# Substitutions in a minibinder against a head-to-tail connector complex protein

The starting design was a helical minibinder of 83 residues, modelled against a head-to-tail connector complex protein, or possibly one domain of it.

Starting design: SLLEVLEELKEILLEEGVPVPVPPNEEAAKKFVEALELVQEMSEEEFKEWYEEAKEEFKKDPIFTQYLTAIEVLYSIIKEESQ

Target: MSQWDEVVEVYSAVENTDGIYAKRDWTGPVLVLSSRASVQPDRNFEMRSPERDLAQERLHVYLPYTELVDDQHRVKWRGDWYEVDGPPDLWPYGSTRHTHLIIWRAKNG

Computed backbone of the complex, before any changes:
Amino acid sequence: MSQWDEVVEVYSAVENTDGIYAKRDWTGPVLVLSSRASVQPDRNFEMRSPERDLAQERLHVYLPYTELVDDQHRVKWRGDWYEVDGPPDLWPYGSTRHTHLIIWRAKNG
Amino acid sequence: SLLEVLEELKEILLEEGVPVPVPPNEEAAKKFVEALELVQEMSEEEFKEWYEEAKEEFKKDPIFTQYLTAIEVLYSIIKEESQ
């Protein structure tokens, strides 16, 4: 079954502990997870925020169930980097267990 | 080699629609492969007992919990293919 016809990679920042505070460092991101996924445009964002749609790309990512992704991660898809917007939706039950992410990036412009 | 085995398993898991965690070090990678080799020989009852003990042991570690999910899927594939 090929409903998961994309591949996405989920990365975390390296936490720097210089001084008292942990800080996220994205110059050497660490791969956490690779997964097949379905990737689709966010049609609701396009209708509600047309100015923001011109400035950023927002996507829905559906992947097989995993609890390893959170809103501090970034996603690499087809060579582009995306940020995770908000906590993932977890669907642990039903005929197809899955995780749903909303991801976004700034469009070239 | 260990890296070659891990790459083959990653390809299998990706094709089966399983998210593939990245082992944080060589020791974790070896333990994953060793666990997979062990469970292949287990009966369903033995696997269930092993799996539930491992889940409880690692329940607060999302990376190891994801490994257990991968092992459960691989075990199920092996049993289906034996038909």
């Amino acid at each position: 079954m090929s409903q998961w016809d994309e591949v996405v990679e989920v990365y975390s920042a390296v936490e720097n502990t210089d001084g008292i505070y942990a800080k996220r460092d994205w110059t050497g991101p660490v791969l956490v997870l690779s997964s097949r996924a379905s990737v689709q445009p966010d049609r609701n964002f396009e209708m509600r925020s047309p100015e923001r749609d011109l400035a950023q790309e927002r996507l829905h990512v559906y992947l097989p169930y995993t609890e390893l992704v959170d809103d501090q991660h970034r996603v690499k898809w087809r060579g582009d980097w995306y940020e995770v917007d908000g906590p993932p939706d977890l669907w642990p039950y039903g005929s197809t267990r899955h995780t749903h992410l909303i991801i976004w990036r700034a469009k070239n412009g | 080699s260990l890296l070659e085995v891990l790459e083959e398993l990653k390809e299998i898991l990706l094709e089966e629609g399983v998210p593939v965690p990245v082992p944080p070090n060589e020791e974790a990678a070896k333990k994953f492969v060793e666990a997979l080799e062990l469970v292949q020989e287990m009966s369903e009852e033995e696997f269930k007992e092993w799996y539930e003990e491992a889940k409880e042991e690692f329940k607060k570690d999302p990376i190891f919990t994801q490994y257990l999910t991968a092992i459960e899927v691989l075990y199920s594939i092996i049993k289906e293919e034996s038909q």

The binder's loop lay along a target strand: V20 and V22 formed backbone hydrogen bonds with target S34 and V32, while P19 rested against target L33, S35, P64 and T66. From helix 1, L14 met target S34 and S35. From helix 4, I63 and Q66 contacted target L68, and Q66 hydrogen-bonded to target T66.

All structures and binding outcomes here were predictions from modelled interfaces, not measurements. Each round altered the template, meaning the best design so far.

## Round 1: V18A, P19A, Q66L

This variant was predicted to associate less readily than the template. No reliable pose emerged. Alanine offered less surface than P19, and leucine could not reproduce Q66's hydrogen bond, but neither effect was separable from shortening the peripheral V18.

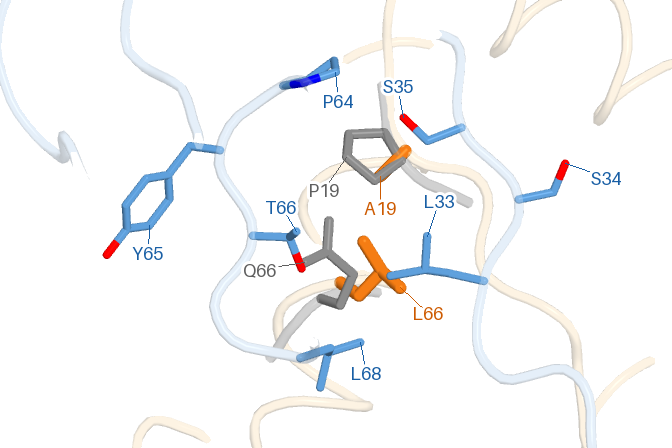
P19A and Q66L near target L33, P64, T66 and L68, with old side chains gray, new ones orange and target residues blue. The close-ups each come from a single predicted structure, whose polar contacts are dashed; the text follows the consensus of the predictions, so the two can differ.

## Round 2: V20Q, P21Q

Weaker binding was computed for V20Q with P21Q, and placement became uncertain. P21 had only grazed target V32, L33 and L68, so flexible glutamines may instead have loosened the loop presenting V20's backbone.

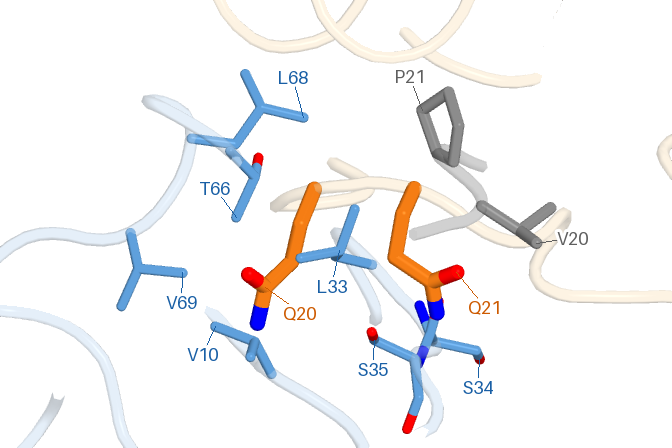
V20Q and P21Q, overlaid on the template's pose, near target L33, S34 and L68.

## Round 3: V18T, V20L

According to the model, V18T with V20L decreased binding. The complex was poorly defined. Leucine retained the backbone groups that bonded to target S34, so its shape, or the added polarity at loop position 18, may have mattered.

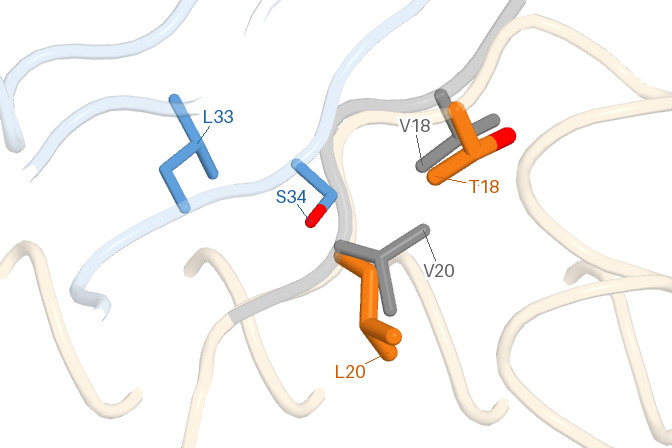
V18T and V20L beside target L33 and S34.

## Round 4: P19H, V22A

P19H with V22A was a predicted setback. No dependable arrangement was found. Histidine replaced a compact, rigid ring, while alanine trimmed the side chain covering target L31 and V32; either could have unsettled the loop.

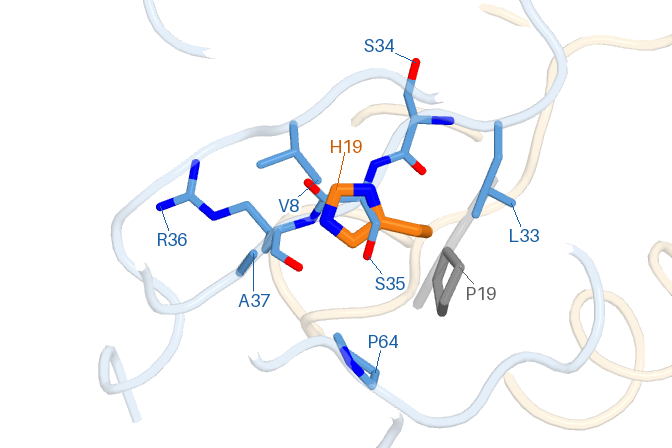
P19H, superimposed on the template's pose, near target L33, S35 and P64.

## Round 5: L14G

The L14G variant was expected to associate less readily. Its position on the target was unresolved. Glycine removed the side chain touching target S34 and S35, and may also have destabilized helix 1.

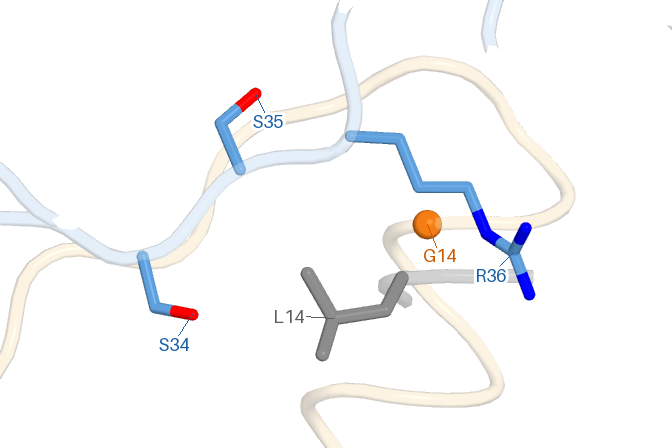
L14G beside target S34, S35 and R36.

## Round 6: L14V, P62D

Computed binding weakened with L14V and P62D, without a trustworthy pose. Valine shortened the reach toward target S34 and S35, while aspartate added charge where helix 4 brushed target L68. Their contributions were not separated.

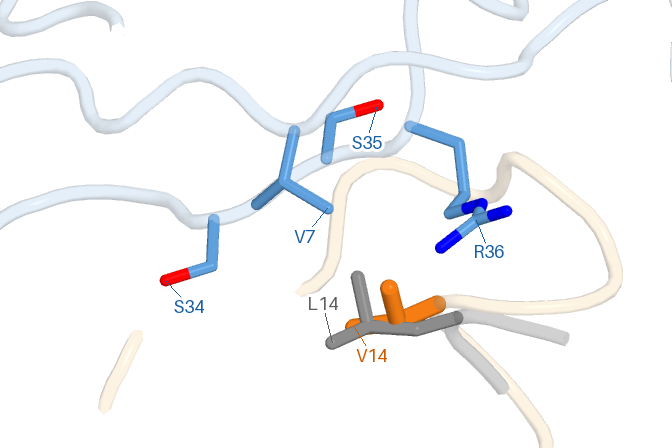
L14V, laid onto the template's pose, near target S34, S35 and R36.

## Round 7: V20I, Q66S

In the model, V20I with Q66S reduced binding. Docking remained ambiguous. Serine was perhaps too short to replace glutamine against target T66 and L68, although the larger residue at position 20 could also have interfered.

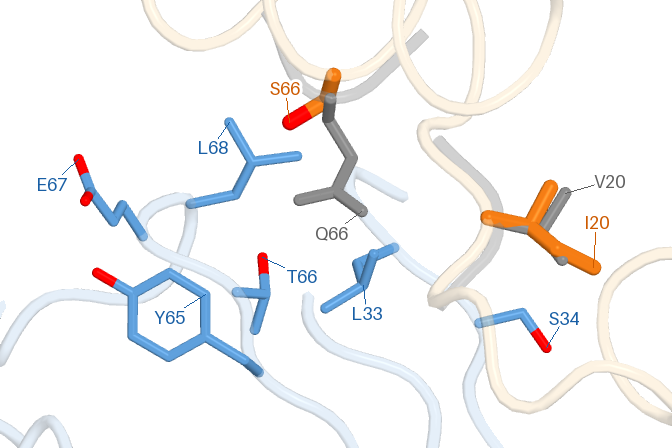
V20I and Q66S near target S34, T66 and L68.

## Round 8: I63L

I63L was a large predicted improvement and became the template. Both side chains contacted target L68, but binder P21 now also settled against target L33. Leucine suits helices better than isoleucine and may have seated helix 4 more comfortably, though the contacts only partly explained so large a gain.

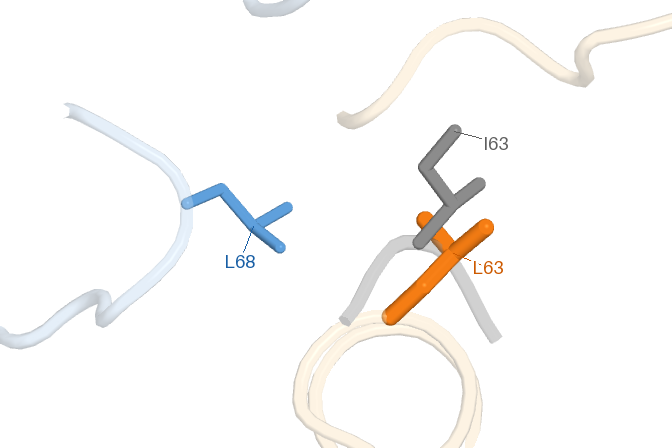
I63L beside target L68.

## Round 9: G17D

The G17D variant was predicted to associate more readily and was carried forward. Glycine had scarcely reached target P64; aspartate lay against target W4 and formed a salt bridge with target R36. Pairing opposite charges plausibly gave the loop another anchor.

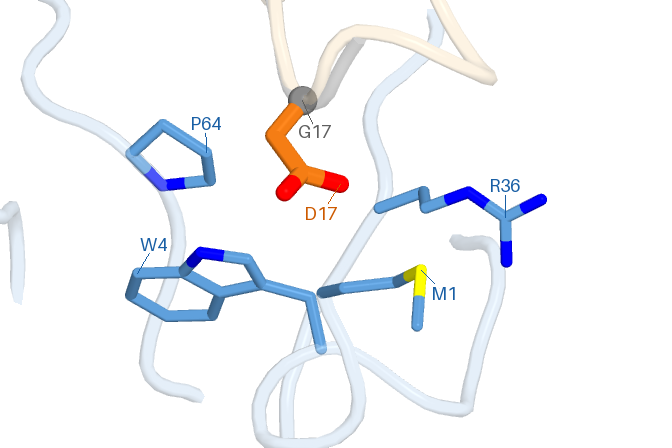
G17D among target M1, W4, R36 and P64.

## Round 10: E34D, F64I, V73A

Tighter binding was computed for E34D, F64I and V73A together, and all were kept. These positions, in helices 2 and 4, had no persistent target contact before or after. Elsewhere, binder V20 gained packing against target S34 and binder P62 against target E67, while binder K10 lost a hydrogen bond to target S34. An indirect adjustment seemed likely, attributable to no single substitution.

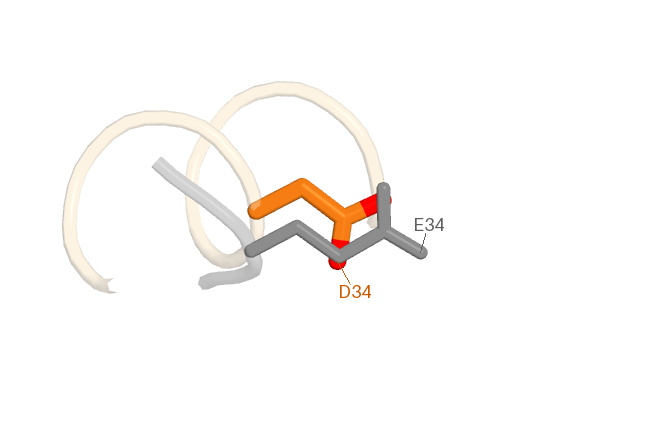
E34D, with no target residue close enough to draw.

## Round 11: K59V, P62G

According to the model, K59V with P62G sharply decreased binding. Proline had rested on target E67 and L68, whereas glycine merely skimmed L68. Valine also lost the loop lysine's slight contact with E67. Reduced packing and the loss of a positive charge near this glutamate were both plausible causes.

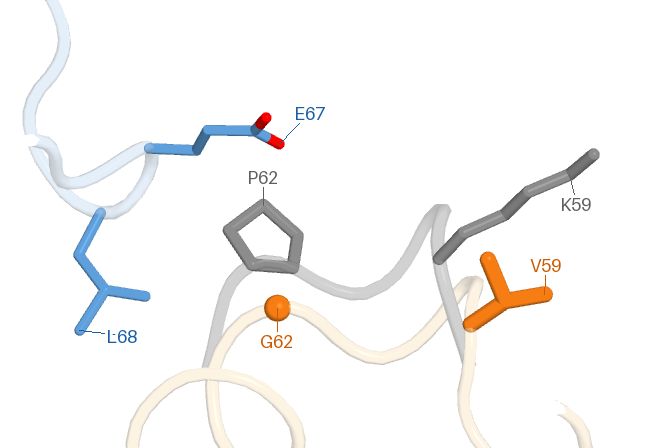
K59V and P62G near target E67 and L68.

## Round 12: E15N, P19I, P62R

Together, E15N, P19I and P62R were a large predicted setback. Position 15 stayed marginal to target R36. I19 kept proline's contacts except target S35, and R62 kept target E67 but lost L68. Arginine's complementary charge evidently did not rescue a combination that removed both prolines.

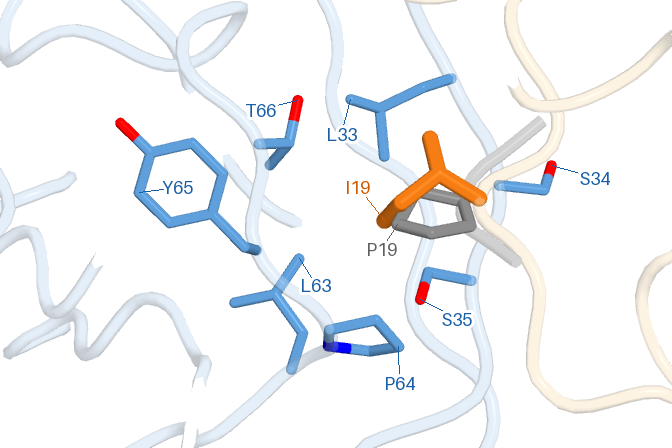
P19I near target L33, S35, P64 and T66.

## Round 13: V20T

The V20T variant was expected to associate far less readily. No convincing pose remained. Valine had both packed against target S34 and bonded to its backbone. Threonine is similar in shape but exchanges a methyl for a hydroxyl, suggesting that nonpolar character mattered here, alongside the fit implied by earlier variants.

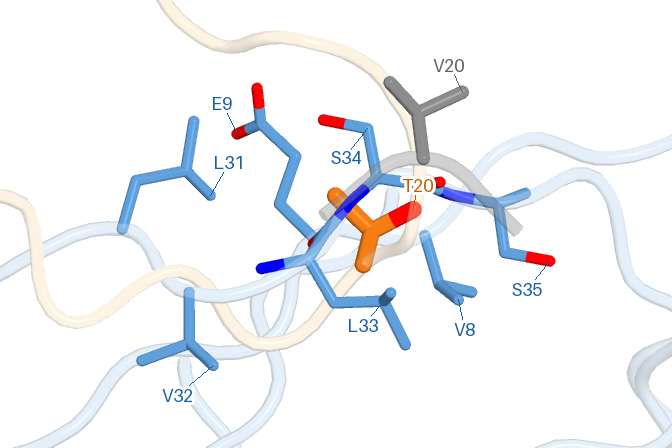
V20T, overlaid on the template's pose, near target V32, L33 and S34.

## Round 14: V18D

Much weaker binding was computed for V18D. The binder adopted a different pose, exchanging valine's faint contact with target S34 for aspartate's faint contact with target R48. Valine may have supported the loop's shape, which would also fit the earlier alanine and threonine variants.

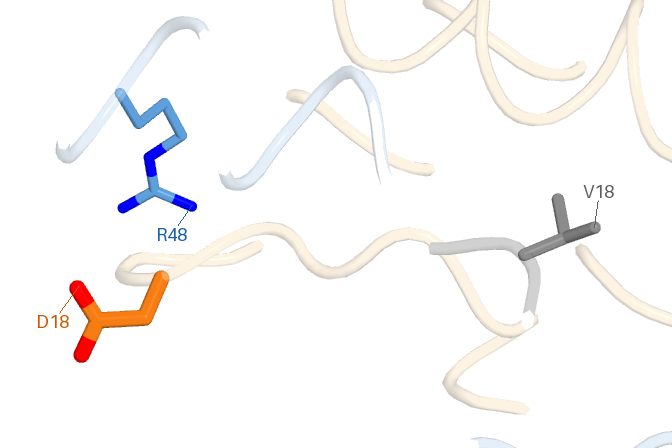
V18D near target R48, with the old binder laid onto the new pose.

## Round 15: K10L, E15K, D17Y

The model indicated greatly decreased binding with K10L, E15K and D17Y. It could not place the binder confidently. Tyrosine could not keep D17's salt bridge, and K15 brought a like charge toward target R36; both probably hurt. K10 had been only marginally in contact with target S34.

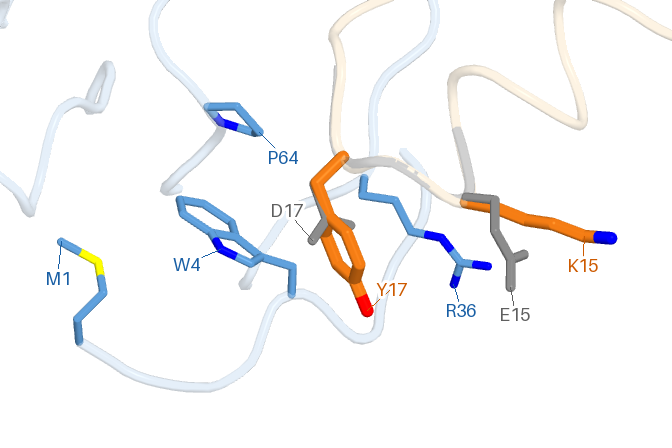
E15K and D17Y near target M1, W4, R36 and P64.

## Round 16: V22I, Y67M

V22I with Y67M was a predicted improvement and was retained. Isoleucine preserved valine's packing on target L31 and V32 and its backbone bond to V32. Binder position 67, in helix 4, made no lasting target contact either way. Extra nonpolar surface at position 22 may have helped, but the unchanged contacts left the cause open.

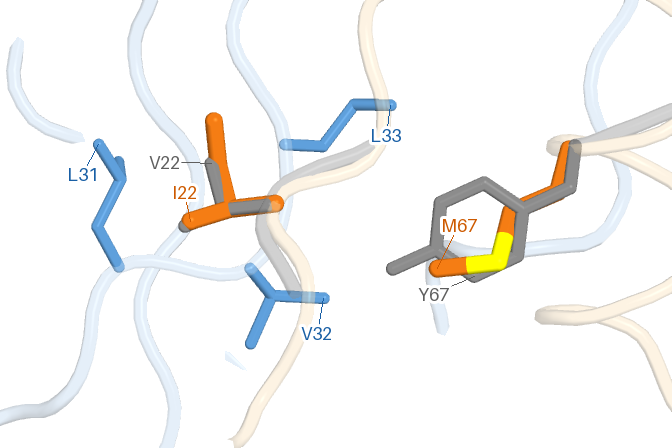
V22I and Y67M, with target L31, V32 and L33.

## The final design and the target's preferences

The best design combined G17D, V22I, E34D, I63L, F64I, Y67M and V73A. It had a confidently modelled interface and was predicted to bind far better than the start.

Final design: SLLEVLEELKEILLEEDVPVPIPPNEEAAKKFVDALELVQEMSEEEFKEWYEEAKEEFKKDPLITQMLTAIEALYSIIKEESQ

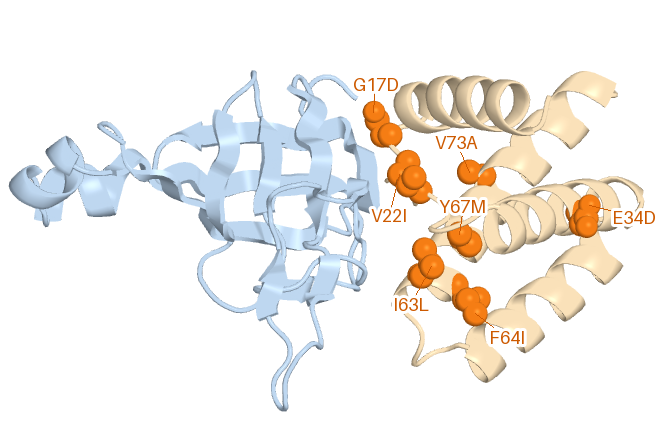
The final complex, with the target pale blue, the binder pale orange and substituted side chains as orange spheres.

The predictions favored a binder loop paired with the target's strand at V32 and S34, using valine at position 20 and a branched nonpolar residue, isoleucine in the best design, at 22. They favored aspartate at 17 against target R36 and W4, and leucine at 63 against target L68. Binder L14 supplied bulk against target S35. Binder P19, P62 and Q66 also appeared worth keeping, the prolines for compact packing and the glutamine for its hydrogen bond to target T66, although none was replaced alone.

The clearest substitutions to avoid were glycine at 14, aspartate at 18 and threonine at 20. With less certainty, the predictions also disfavored positive charge near target R36 and shortened side chains facing target L31, V32, T66 and L68.